The site on the cytochrome bc1 complex Rieske iron-sulfur subunit from Micrococcaceae poses a problem of recognition with little charge to work with. Its strands and loops present prolines, glycines, small side chains and exposed backbone, and polar groups that a binder buries there need partners to replace water.

Target sequence: MVGAAAVGAVTLSACGGGGEKTDGAASPSGPTSPTDVAAAADVPVGSGISVDTDGVQAVVAQPTEGTFTAYSPVCPHQGCSVNPAKKQFVCPCHSSVFDLATGDVTGGPASTGLTPYPVKVEKGRVIVG

Starting minibinder, 72 residues: QNYSLSFEYKGWVVSGSKLDKMEYWYMVIYNPEELFEFKFPKSLEKLFIKLMFFLKDFAEKNGAEKVHFEKQ

Computed backbone of the complex, before any changes:
């Protein structure tokens, strides 16, 4: 039942090459172009990772094997950053909790869900934006 | 009176909130692999407040990281 799954070390190997120019971008709209943020194998099933690559800040989840979602880490309650946990994203500031698959609020004071970002997997890499 | 507390300790995040607009008092304890949610009915207000201050004192005495406590 409880297995010691060999979870590979999650290494954030972001090779930011400055390909995206975002000077004066005050927009909370998220990524402006597709960005390779992680290896798909580094995203735990039933959980996720936080990424910060080339100015793209996101939480990336794999709610079920082979299915990926991505969201702004900005909690809609008061703007704190959410973290991935088992089956949910959690905002530590006031304990808002969000579904990995939908970004919807499942607990706490937030009234709206997380802002979704486009995501896909190409050649084993997670591309957000 | 609203209270919120969060801190990190040995890889765990503890986040607790007593917000008067909520229907319950709420605490979440989690790391990347596990999440525990605790909902307290509002009738247990005094117990929840005591728990929050106990955890605040624990965090301060044990060198927890990113300790945030807010009273509004």

All structures and binding outcomes here are computed predictions, with no measurements behind them. Each trial makes one or more replacements in the current lead, which is initially the starting design.

## Trial 1: E70N

Binder E70, on strand 5, only grazes target H94. With E70N, the binder is predicted to bind less tightly. N70 has no stable contact, binder S15 loses its hydrogen bond to the target S95 backbone, and binder V28 comes off target V90. The glutamate may help position the sheet, and it stays.

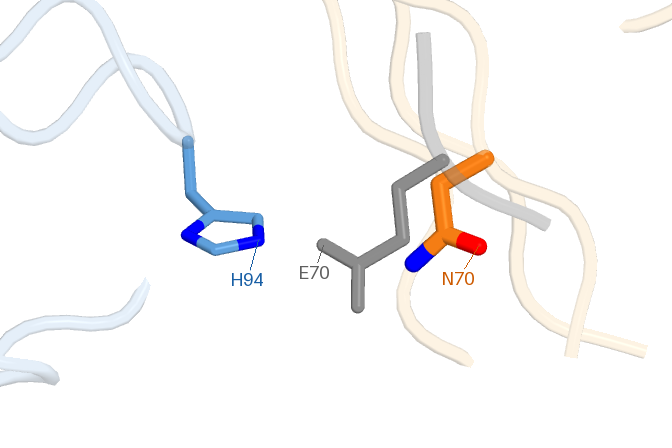
E70N beside target H94, with the old side chain gray, the new one orange and target residues blue. These views use one predicted model apiece and draw its polar contacts as dashes; the text counts only contacts that most of the models share.

## Trial 2: S15W+E37A

Binder S15, on strand 2, rests against target P92 and hydrogen-bonds with P92 and S95, while E37, on strand 4, brushes target Q88 and V97. The variant is expected to bind far less avidly than the current lead and is dropped. No reliable pose emerges. Tryptophan probably cannot fit the serine's space, though the two replacements are not separated.

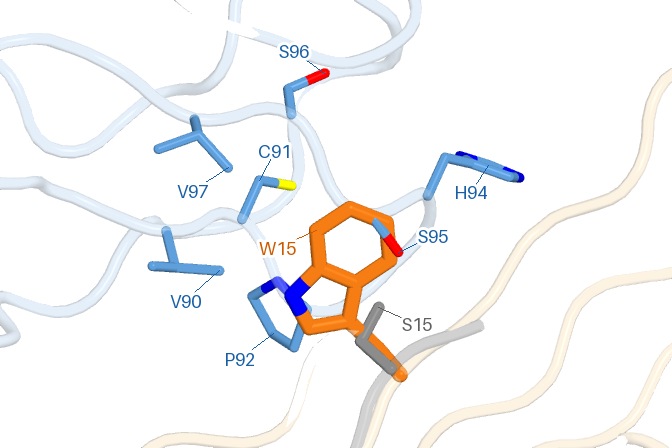
S15W laid onto the earlier design's pose, near target P92, H94 and S95.

## Trial 3: E33D+E34D

Binder E34, on strand 4, forms a salt bridge with target K86, which the loop residue E33 just reaches. For E33D+E34D, predicted binding is diminished, so both glutamates stay. The binder's placement becomes uncertain. Aspartate keeps the charge but is one methylene shorter, suggesting that reach matters at one or both positions.

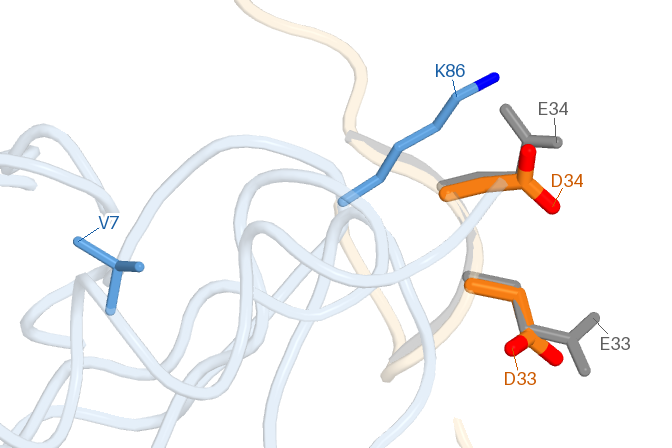
E33D+E34D with target V7 and K86.

## Trial 4: S6N

Binder S6, on strand 1, lies against target P92. Introducing S6N leaves computed affinity about unchanged, and the current lead stands. N6 keeps the packing and adds a hydrogen bond to the P92 backbone, a gain perhaps offset by the cost of stripping water from the amide.

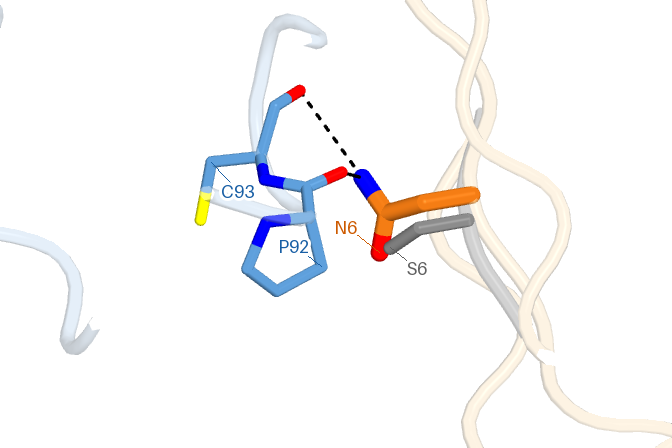
S6N with target P92 and C93.

## Trial 5: W25L

Binder W25, on strand 3, makes no lasting contact with the target. If the binder takes on W25L, its engagement is predicted to be greatly enhanced, and this becomes the current lead. L25 makes no lasting contact either, but binder K21 now packs against target P109 and hydrogen-bonds to its backbone, while binder L35 leaves target V90. The effect seems indirect: a smaller side chain may let the sheet and neighboring loop settle differently.

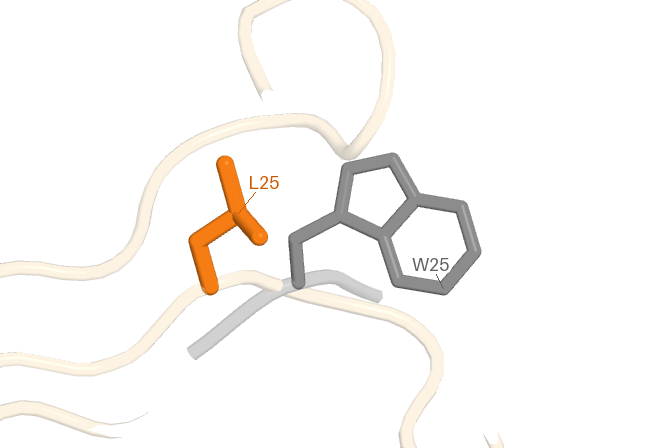
W25L, with no target residue close enough to draw.

## Trial 6: S6N

The serine against target P92 is replaced again, now alongside binder L25. With S6N, the modelled binder holds the target far less tightly, and the replacement is dropped. No dependable pose remains to explain why. Since S6N is neutral in the starting design, W25L may have changed what position 6 can accommodate.

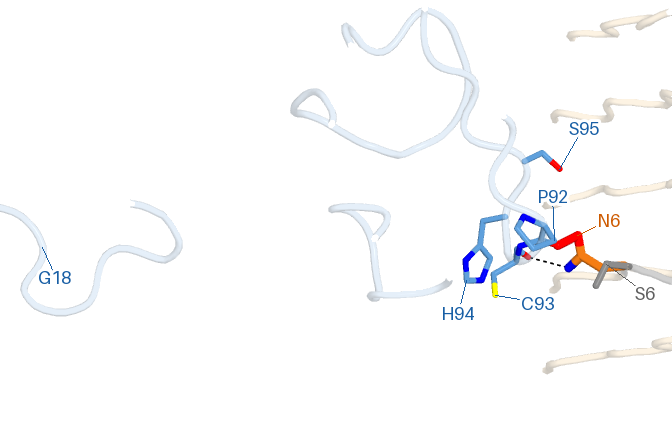
S6N with target G18, P92, C93, H94 and S95.

## Trial 7: L44E

Binder L44 sits in a loop with no persistent target contact. The L44E variant is expected to bind far less avidly than the current lead, so leucine stays. E44 also remains off the target, yet binder K21 loses its hold on target P109. A charge in place of a hydrophobic side chain may disturb the packing that supports the binding face.

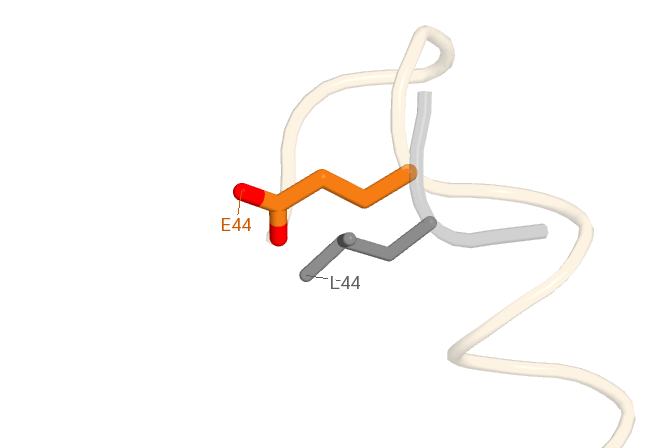
L44E, with no target residue near enough to show.

## Trial 8: S6N+E65K

Binder S6 contacts target P92, whereas the loop residue E65 has no regular target partner. For S6N+E65K, predicted binding is sharply diminished, and neither replacement is kept. The complex cannot be modelled with confidence. S6N alone behaves similarly in this background, so the charge reversal cannot be judged.

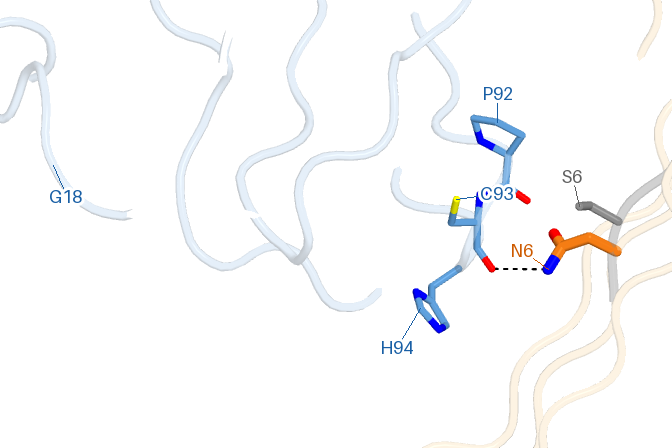
S6N with target G18, P92, C93 and H94.

## Trial 9: S6N+G63K

The same replacement beside target P92 is paired with one at binder G63, a loop residue outside the interface. Introducing S6N+G63K greatly decreases computed affinity, leaving the current lead in place. N6 packs against target P92 and C93 and hydrogen-bonds to both backbones, while K63 finds no steady partner. These contacts do not explain the loss, and added hydrogen bonds evidently guarantee no gain.

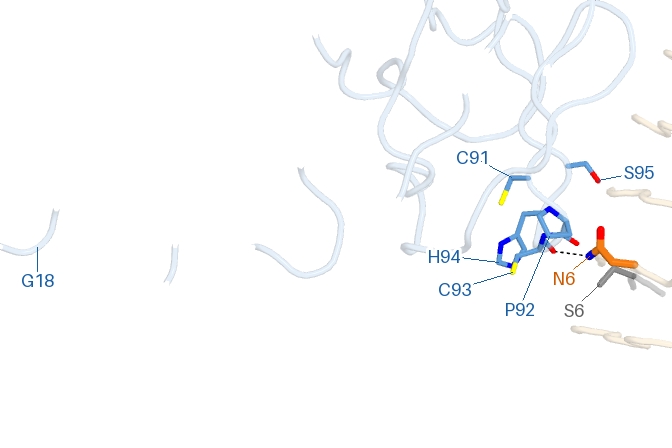
S6N with target G18 and the stretch from C91 to S95.

## Trial 10: S4Q

Binder S4, on strand 1, lightly touches target C93 and H94. If the binder takes on S4Q, its engagement is predicted to be severely impaired, so serine stays. The variant has no trustworthy pose. The longer glutamine may crowd this target loop.

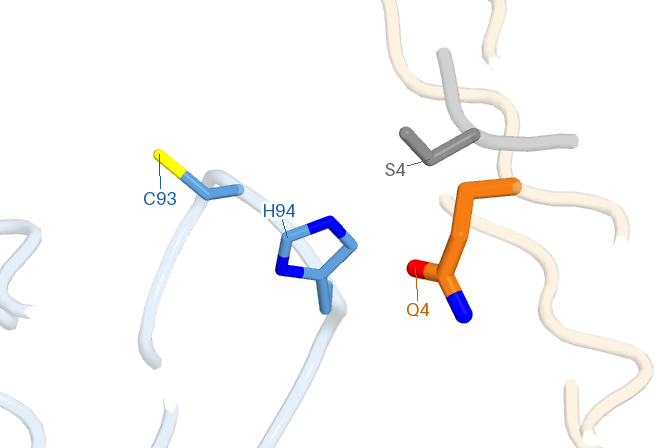
S4Q with target C93 and H94.

## Trial 11: Y24F

Binder Y24, in a loop, hydrogen-bonds to the backbone of target G108. With Y24F, the binder is predicted to bind much less tightly, and tyrosine is retained. F24 has no stable contact. Binder S17 and K21 also lose hydrogen bonds to target S95 and P109, respectively, and binder Y26 lifts off S95. Only a hydroxyl is removed, so its bond probably anchors this whole region.

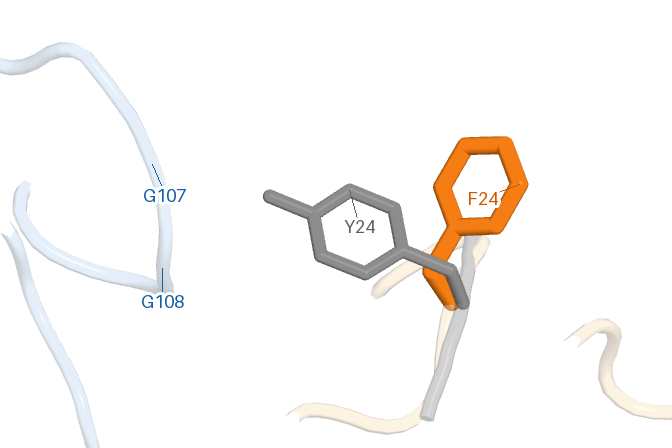
Y24F with target G107 and G108.

## Trial 12: S6N+V13F

Binder S6 packs against target P92, which V13, on strand 2, only skims. The S6N+V13F variant is expected to bind more avidly than the current lead and takes its place. N6 keeps the packing and hydrogen-bonds to the P92 backbone, F13 grazes target N83, and binder Y30 loses its hydrogen bond to N83.

Comparison with trial 6 shows that V13F helps when N6 is present, although it is untested alone. Its faint target contact hardly explains this, and the ring may instead brace the binder's sheet.

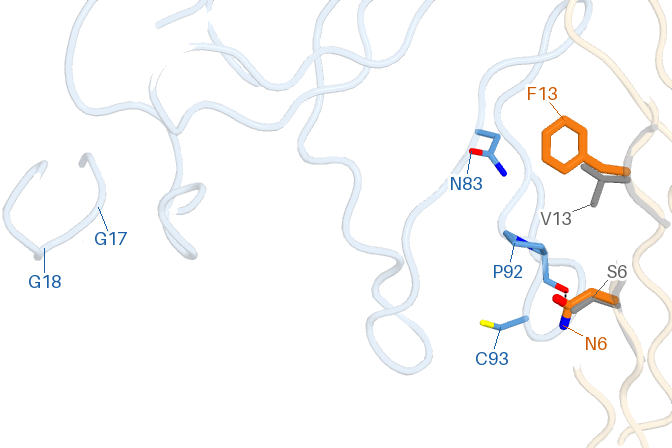
S6N+V13F with target G17, G18, N83, P92 and C93.

## Trial 13: N31D

Binder N31, on strand 3, has glancing contacts with target P84, A85 and K86. For N31D, predicted binding is strongly diminished, and asparagine stays. D31 merely brushes K86 and forms no salt bridge. The contacts leave the size of the loss unexplained, though repulsion from binder E33 and E34 is possible.

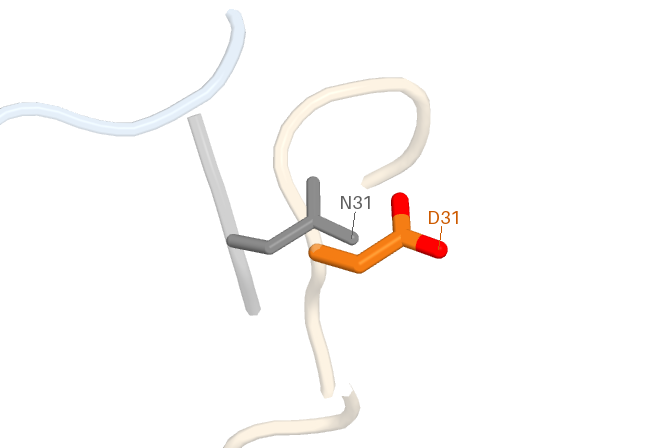
N31D, with no target residue within drawing range.

## Trial 14: S15D+G16H

On strand 2, binder S15 hydrogen-bonds with target P92 and S95, and G16 just meets S95. Introducing S15D+G16H greatly lowers computed affinity, and the pair is discarded. No convincing pose is found. A carboxylate facing backbone carbonyls, the added bulk of histidine, or both could be responsible.

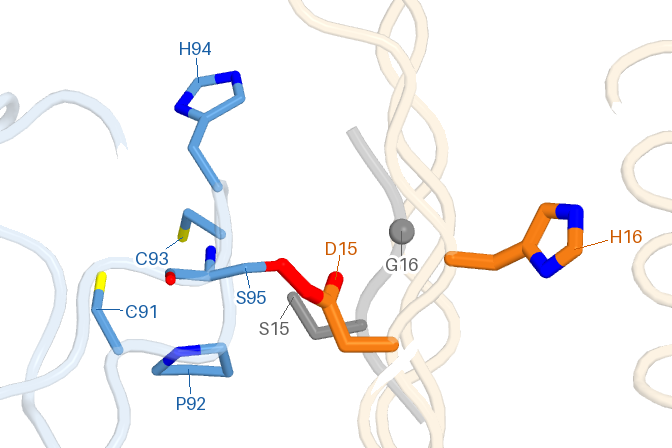
S15D+G16H with target C91 through S95.

## Trial 15: S15E

This time binder S15, the partner of target P92 and S95, changes alone. If the binder takes on S15E, its engagement is predicted to be severely impaired, so serine stays. The pose is again unresolved. Like tryptophan and aspartate, glutamate is larger than serine and lacks its hydroxyl, which suggests a need for a small hydrogen-bond donor.

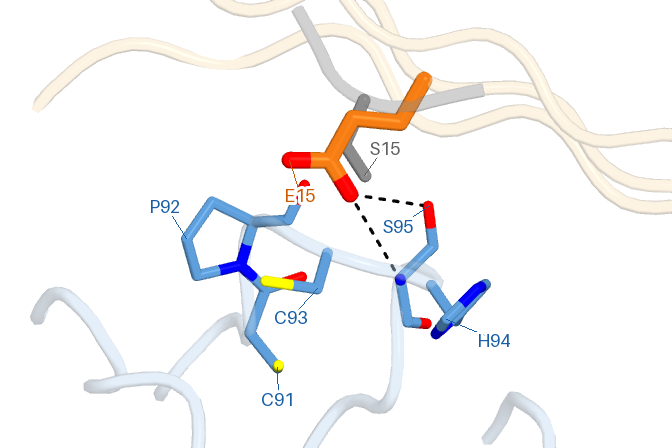
S15E with target C91 through S95.

## Trial 16: Y26S

Binder Y26, on strand 3, lies across target S95, V97, G107 and G108. With Y26S, the binder is predicted to bind about as tightly, and the current lead keeps its tyrosine. S26 only grazes S95, while binder L35 regains its packing against target V90. That may compensate, or the ring may contribute less than its footprint suggests.

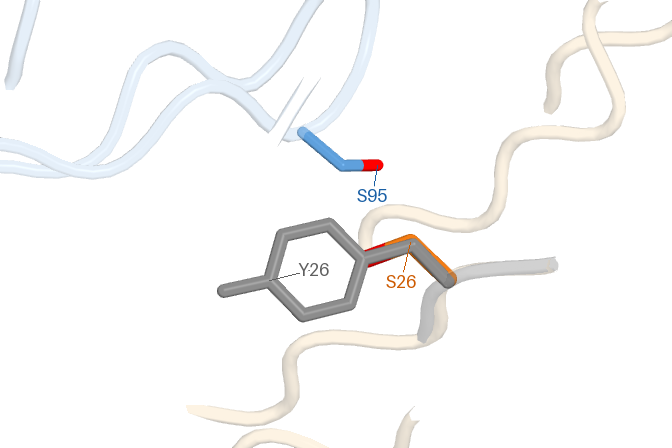
Y26S beside target S95, with the old binder laid onto the new pose.

## What the predictions favor

The best design is the starting binder with S6N+V13F+W25L. It is predicted to bind far better than the start, and its interface is modelled with confidence.

Final sequence: QNYSLNFEYKGWFVSGSKLDKMEYLYMVIYNPEELFEFKFPKSLEKLFIKLMFFLKDFAEKNGAEKVHFEKQ

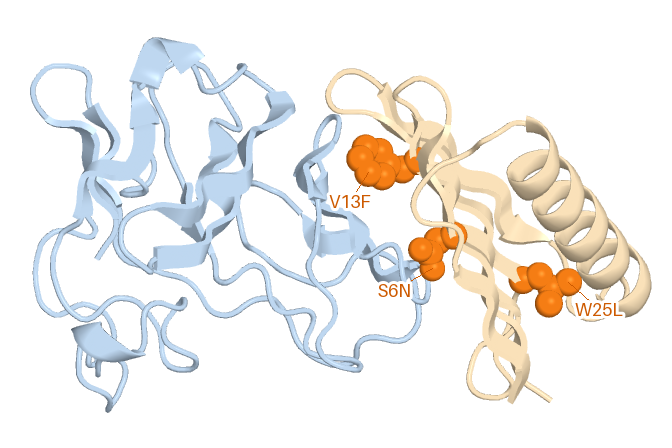
The final complex, with the target pale blue, the binder pale orange and side chains that differ from the start as orange spheres.

The predictions favor neutral hydrogen-bond donors placed against the target's backbone. The clearest cases are a small serine at binder position 15, facing target P92 and S95, and the tyrosine hydroxyl at position 24, reaching target G108. Around them, binder S17 bonds to target H94 and S95, and binder L19, K21 and M22 gather on target P109. Binder V28, Y30 and L35 cover target A85, Q88 and V90, though these supporting positions are untested.

At the edges, the models prefer to keep binder S4, N31, E70 and the E33/E34 pair, with E34 reaching target K86, while position 26 tolerates serine. Away from direct contact, they favor leucine at binder positions 25 and 44, and with L25 present, N6 is favored only in the variant that also carries F13. They argue against bulk or negative charge at position 15, losing the hydroxyl at 24, shortening the glutamate pair, and adding acids at 31 or 44.